The target was an HTH arsR-type domain-containing protein: MIMDLLAHKDYLRILKAVQRKPMRFGEIQKELGLNPAQVDRAMKYLRKGLWVVPRVVPSEKGRLLVEYEIGKRGAAFLRSFKIFSDDASQHQAELGADAVAELQSLLQ

The starting nanobody, numbered sequentially along its chain: QVQLVESGGGLAQAGGSLRLSCAASGRISSTYIYAWFRQPPGKEREFVAAGFWNGSNAYYADSVKGRFTISRDNAKNTVYLQMNSLKPEDTAVYYCAAFDEYGVIEPYNAAYWGQGTQVTVSS

Backbone model:
């Protein structure tokens, strides 16, 4: 399960974006430049694993909609992954430039 | 194609209880929201409650919070609205609806509607 998260850059990008603020489906599409199919696949995985959690909220105009917020699992993972990535960067000669670049790109 | 069928409506006295059922026929995506709306006499449809198919919190209109409970039985493909402490102002036609969770929860965005079931609460 966690390997699927690491294998799909879009999943991590969405997870990182939702960590900054709760987001609606359309906001995720627009901010990350993803099409509906990409976001749908990612959200099915991220919701199933409780990486993100949906909630019904009123908008400023009182219309109800669904937002996605970071789940406890997602927040903990991103914090641990950043620590791991920072460690890997400090040992770049041992890991190779390509490996460090790949780890850092997953955090972007 | 999906069909939603409400049942369980009827006449109740103030303070009483009723349980509405909404049985779905056909395929409904696990990402759909199940919702209850009601239409009081002479008024527009208004939101009552919504729940997520796969494990998230239910959301309630302030007017029914603490009195109504939404639930589901996935094996029977059925959603319920338990209505307790009924008031005359709860009198309405109650509609079951399904929404794609990615859009706003307004009547015009519903993917499917049931036919409605009448609830009448006498004072």
């Amino acid at each position: 399960m966690i390997m699927d998260l690491l294998a799909h850059k879009d999943y991590l990008r969405i997870l990182k974006a939702v960590q900054r603020k709760p987001m609606r489906f359309g906001e995720i599409q627009k901010e990350l430049g993803l099409n509906p199919a990409q976001v749908d696949r990612a959200m099915k995985y991220l919701r199933k694993g409780l990486w993100v959690v949906p909630r019904v909220v009123p908008s400023e105009k009182g219309r109800l909609l669904v937002e996605y917020e970071i789940g406890k699992r997602g927040a903990a993972f991103l914090r641990s992954f950043k620590i791991f990535s920072d460690d890997a960067s400090q040992h770049q000669a041992e890991l190779g430039a390509d490996a460090v670049a790949e780890l850092q790109s997953l955090l972007q | 194609q999906v069909q939603l069928v409400e049942s369980g409506g009827g006449l109740a006295q103030a303070g009483g209880s009723l349980r509405l059922s909404c049985a779905a026929s056909g395929r409904i995506s696990s990402t759909y929201i199940y919702a209850w709306f009601r239409q009081p006499p002479g008024k527009e449809r208004e939101f009552v409650a919504a729940g997520f198919w796969n494990g998230s919190n239910a959301y309630y209109a302030d007017s029914v919070k603490g009195r109504f409970t939404i639930s589901r039985d996935n094996a029977k493909n059925t959603v319920y609205l338990q209505m307790n402490s009924l008031k005359p102002e709860d009198t309405a036609v109650y509609y079951c609806a399904a929404f794609d969770e990615y859009g706003v929860i307004e009547p015009y965005n519903a993917a499917y509607w049931g036919q409605g079931t009448q609830v009448t609460v006498s004072s």

All structures here were predicted, and the changes in binding were computed from those interfaces rather than measured.

The first design changed Y to D at position 32, in CDR1, and gave a predicted loss against the starting nanobody. Y32 had made no consistent contact, whereas D32 lay against the target's R47 and formed a salt bridge with it. Meanwhile, the binder's N54 lost its hydrogen bond to that arginine, so the new pairing may have displaced an existing interaction.

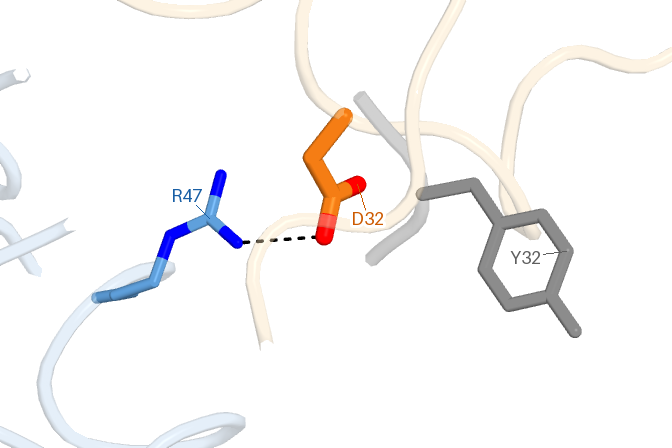
Y to D at position 32 beside the target's R47, with the old side chain gray, the new one orange and target residues blue. The close-ups each come from a single predicted structure, whose polar contacts are dashed; some don't hold up in repeat predictions, and the text doesn't count them.

Changing Y to F at position 102, in CDR3, brought a large predicted loss. Y102 had rested against the target's F25 and D40 and hydrogen-bonded to D40. Phenylalanine keeps the ring but lacks the hydroxyl, which suggested that a polar tip mattered here, although the mutant could not be placed reliably on the target.

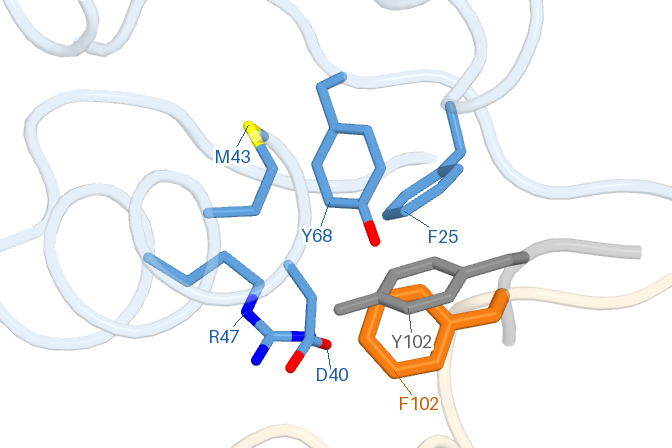
Y to F at position 102, with the target's F25, D40, M43, R47 and Y68.

Three CDR3 mutations came together next: Y to L at position 102, G to I at position 103 and V to L at position 104. The result was a predicted loss. Originally, G103 had grazed the target's L65, and V104 had leaned on its R63 and L65. The new binding geometry was uncertain. Removing the tyrosine or restricting the loop's flexibility at the glycine could each have contributed.

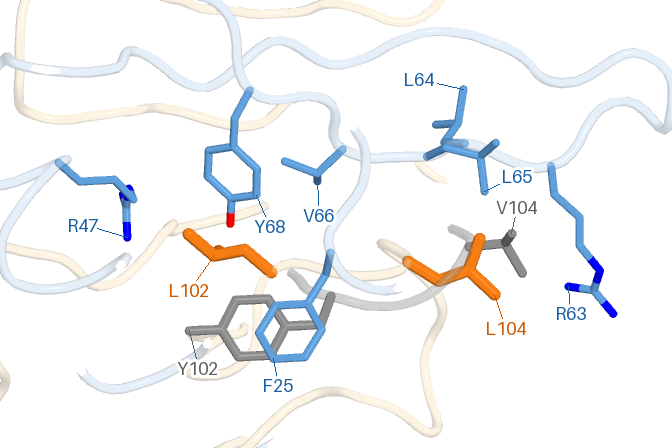
Y to L at position 102 and V to L at position 104, near the target's F25, R63, L65 and Y68.

Y to G at position 102 also produced a predicted loss. With no side chain, this position stopped touching the target's F25 and D40, and the binder's V104 came away from the target's R63. The tyrosine may therefore have helped position the neighboring stretch of CDR3.

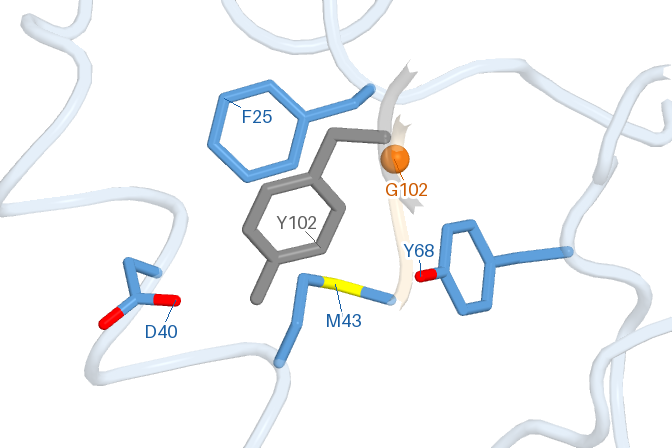
Y to G at position 102, shown with the target's F25, D40, M43 and Y68.

A design combining F to I at position 52, Y to L at position 59 and V to Y at position 104 showed a large predicted loss. In CDR2, F52 had covered the target's strand residues P54, R55, V56 and V66, while Y59 had met its V56 and L64. Replacing both rings while enlarging residue 104 plausibly spoiled the fit, but no trustworthy complex emerged to separate these effects.

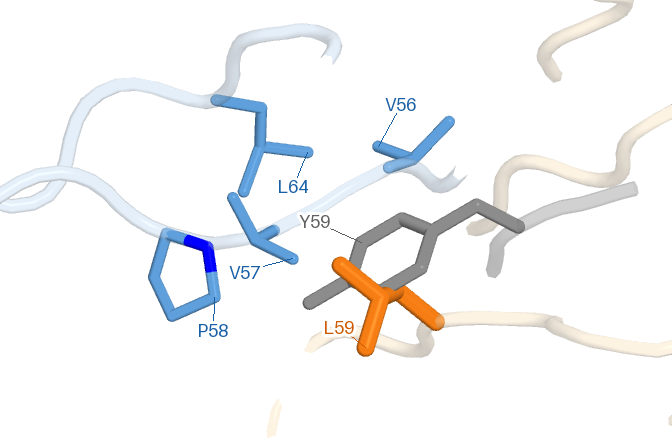
Y to L at position 59, beside the target's V56, V57, P58 and L64.

T to I at position 31, I to V at position 33 and F to I at position 52 together led to a predicted loss. In CDR1, residue 31 gave up its faint contact with the target's K44 and R47, and residue 33 shifted from the target's V66 to V56. I52 kept the target's P54, R55 and V56 but also missed V66, suggesting that the smaller side chains left this valine poorly covered. Hydrogen bonds from the binder's N54 and E101 to the target's R47 and Y68, respectively, disappeared too. New contacts by the binder's Y32 and N57 apparently did not compensate.

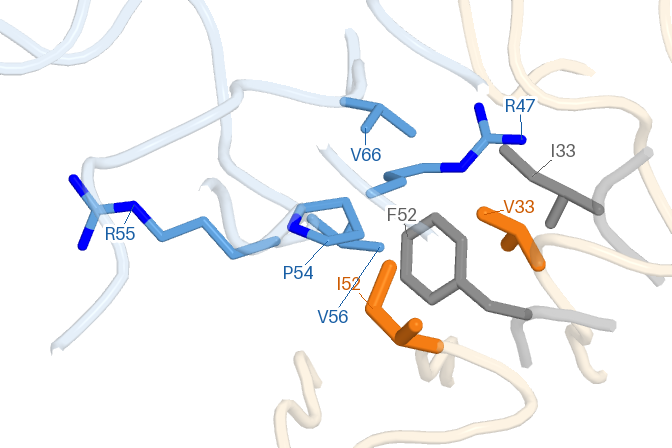
F to I at position 52 and I to V at position 33, with the target's R47, P54, R55, V56 and V66.

On its own, F to L at position 52 was a predicted loss. The mutant's placement was unresolved, but leucine is also hydrophobic, so phenylalanine's broad, flat ring was probably what suited the target's surface around P54, V56 and V66.

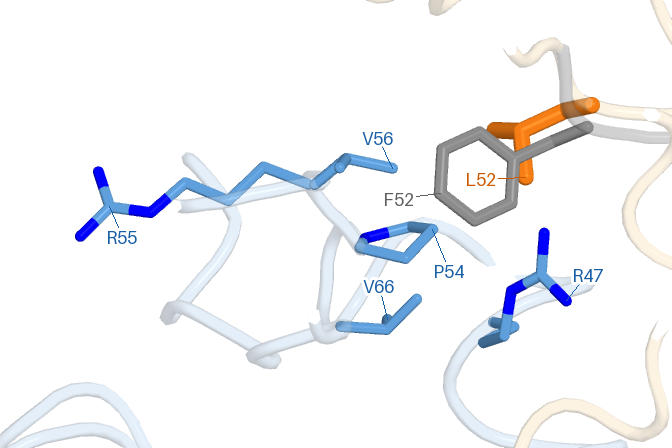
F to L at position 52, overlaid on the earlier design's pose near the target's P54, R55, V56 and V66.

With Y to E at position 102, the outcome was again a predicted loss. Glutamate would remove the ring from beside the target's F25 and bring a negative charge near its D40. Repulsion was a reasonable guess, though there was no dependable structure to check it against.

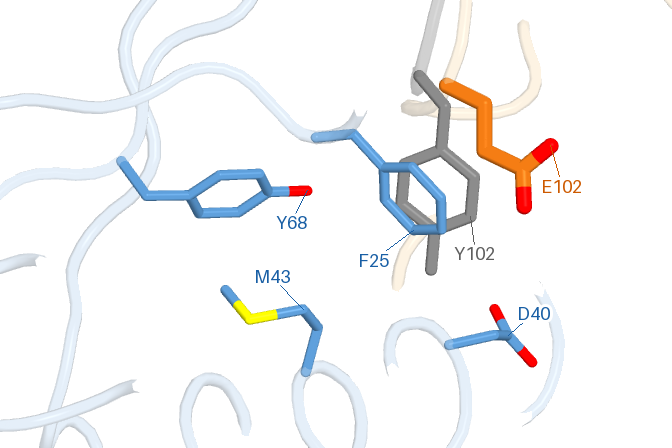
Y to E at position 102, alongside the target's F25, D40, M43 and Y68.

The next design carried S to D at position 56, Y to A at position 59 and Y to M at position 102, for a large predicted loss. S56, in CDR2, had no stable contact to lose, but the two tyrosines had engaged separate target patches, V56 with L64 and F25 with D40. Weakening both was a possible cause, though the new arrangement remained unclear.

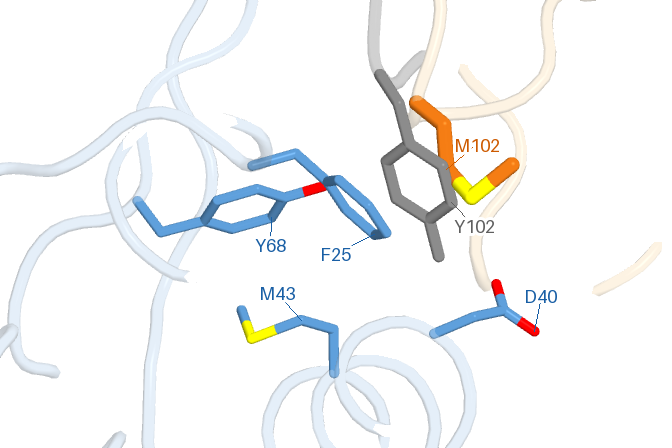
Y to M at position 102, near the target's F25, D40, M43 and Y68.

G to V at position 55, in CDR2, delivered a large predicted gain. The glycine had made no lasting contact, while valine settled against the target's P54. A small branched side chain seemed well suited to burying the proline's nonpolar ring, and adding it sacrificed no contacting side chain. This design replaced the starting nanobody as the running best.

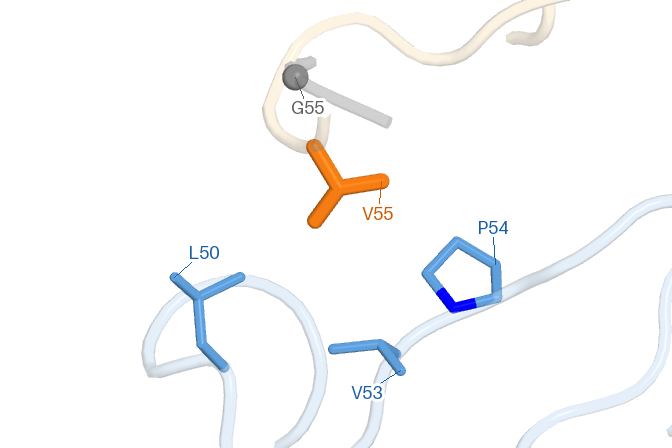
G to V at position 55, with the target's L50, V53 and P54.

On that background, T to V at position 31, F to I at position 52 and I to F at position 105 caused a large predicted loss. I105, in CDR3, had fitted against the target's V56 and L64, with a main-chain hydrogen bond to L64. A bulkier residue might have disturbed that pairing, on top of losing the F52 ring and T31 hydroxyl, but the modelled complex was too uncertain to tell.

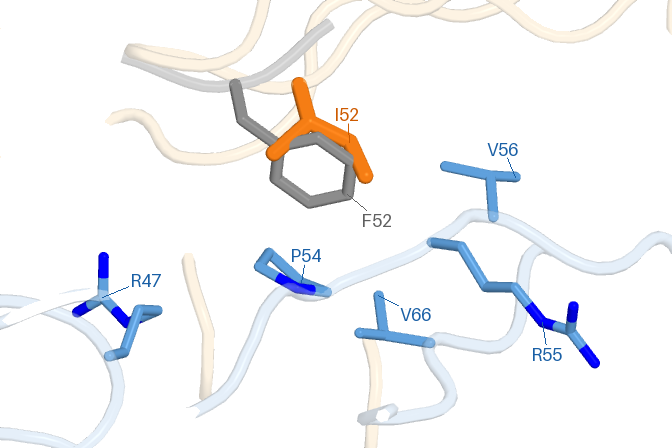
F to I at position 52, beside the target's R47, P54, R55, V56 and V66.

N to D at position 54, E to D at position 101 and Y to R at position 102 jointly yielded a predicted gain. In CDR2, D54 formed a salt bridge with the target's R47, where N54 had offered hydrogen bonds. In CDR3, the shorter D101 gave up the salt bridge to R47 but lay against the target's Y68 and kept the hydrogen bond to it. R102 still touched the target's F25, though it made no salt bridge with nearby D40. Elsewhere, a backbone hydrogen bond to the target's R47 passed from the binder's S30 to T31, and the binder's I105 reached the target's L65.

Moving the charge partner of R47 into CDR2 may have helped, but no single mutation could be credited. All three joined V55 in the running best.

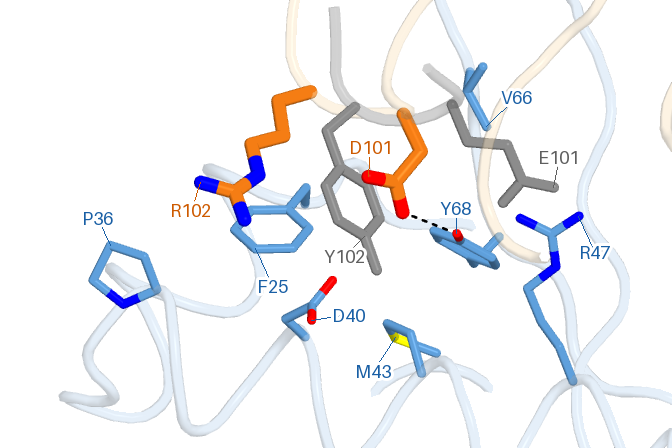
E to D at position 101 and Y to R at position 102, with the target's F25, D40, R47 and Y68.

I to L at position 105 left predicted binding essentially unchanged. Leucine preserved the contacts with the target's V56 and L64 and the main-chain hydrogen bond, losing only the target's L65. That contact therefore appeared to matter little. The running best kept I105.

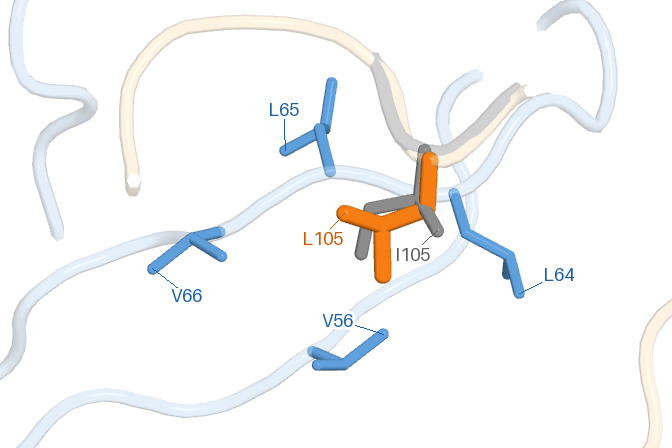
I to L at position 105, among the target's V56, L64, L65 and V66.

Combining I to T at position 33, D to W at position 54 and V to M at position 104 resulted in a predicted loss. The polar T33 only brushed the target's V66, W54 lay against the target's R47 without pairing with its charge, and the binder's T31 lost its hold on the target's K44 and R47. These changes seemingly outweighed a new contact from M104 to the target's L65, along with salt bridges from D101 and R102 to the target's R47 and D40, respectively.

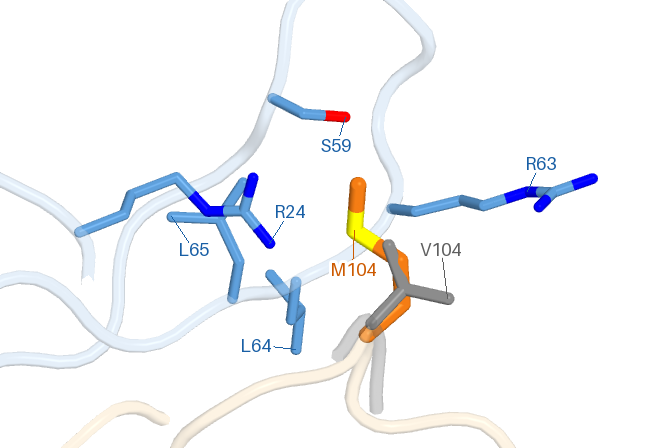
V to M at position 104, near the target's R24, S59, R63, L64 and L65.

F to W at position 52 came out as a predicted loss. Tryptophan retained all of phenylalanine's partners and added the target's R47, while the binder's I105 slipped off the target's L65. Since that slip had been tolerated before, the contacts did not explain the result.

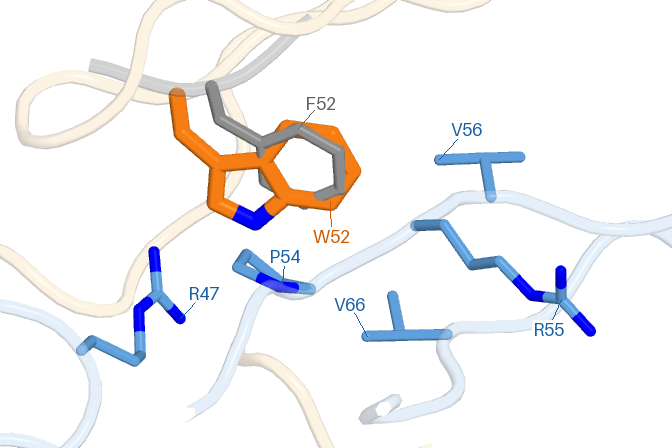
F to W at position 52, with the target's R47, P54, R55, V56 and V66.

Tested alone, T to I at position 31 gave a predicted loss. In the running best, T31 sat against the target's helix at K44 and R47, with a backbone hydrogen bond to R47. Isoleucine kept none of this, perhaps being too bulky and nonpolar for that charged surface. The binder's Y32 and D101 picked up contacts with the arginine, evidently without making up the difference.

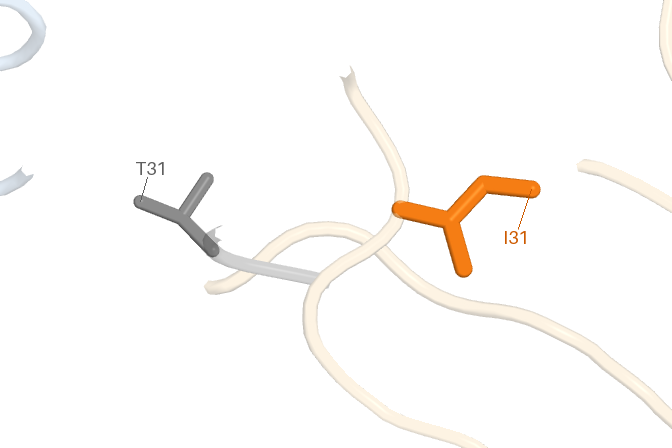
T to I at position 31, with the old binder overlaid on the new pose and no target residue near enough to draw.

S to Y at position 30, T to Q at position 31 and G to N at position 103 added up to a predicted loss. In CDR1, Y30 and Q31 both made backbone hydrogen bonds to the target's R47, and Q31 also touched its K44 and hydrogen-bonded to its D40. N103 found no regular partner. The binder's D101 and R102 gained salt bridges, although D101 no longer nestled against the target's Y68. The contacts offered no clear explanation, since the interface looked richer overall.

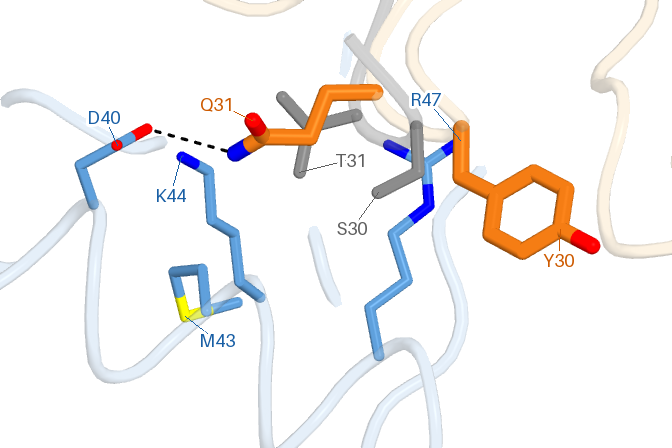
T to Q at position 31 and S to Y at position 30, beside the target's D40, M43, K44 and R47.

The best design overall carried N to D at position 54, G to V at position 55, E to D at position 101 and Y to R at position 102. It showed a large predicted gain over the start, with a confidently modelled interface.

Its sequence was: QVQLVESGGGLAQAGGSLRLSCAASGRISSTYIYAWFRQPPGKEREFVAAGFWDVSNAYYADSVKGRFTISRDNAKNTVYLQMNSLKPEDTAVYYCAAFDDRGVIEPYNAAYWGQGTQVTVSS

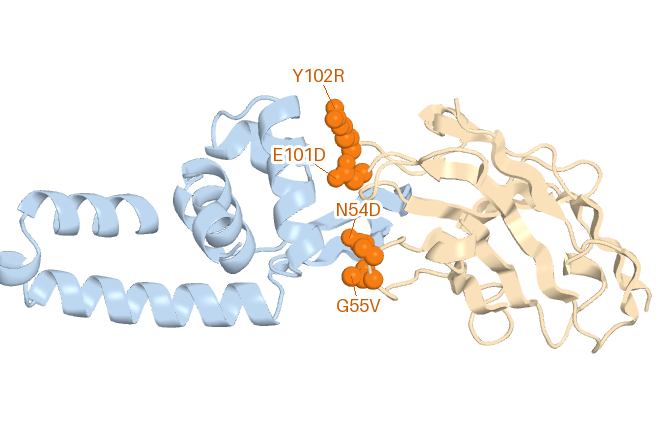
The whole final complex, with the target pale blue, the binder pale orange and the side chains that differ from the start as orange spheres.

Against this target, the predictions favored well-fitted hydrophobic coverage of the strands. The clearest gain came from valine at binder position 55, against the target's P54. Position 52 preferred phenylalanine to either leucine or tryptophan, while position 105 accepted isoleucine or leucine, both keeping the main-chain bond to the target's L64. The binder's I33, Y59, V104 and framework F47 completed this surface, though none was tested alone.

Around the helices, the predictions favored a small polar threonine at binder position 31 and, as a set, D54 pairing with the target's R47, D101 bonding to its Y68 and R102 lying against its F25. They argued against phenylalanine, glycine or glutamate at position 102, aspartate at position 32, and trading established interactions for extra salt bridges, which repeatedly appeared in designs with predicted losses.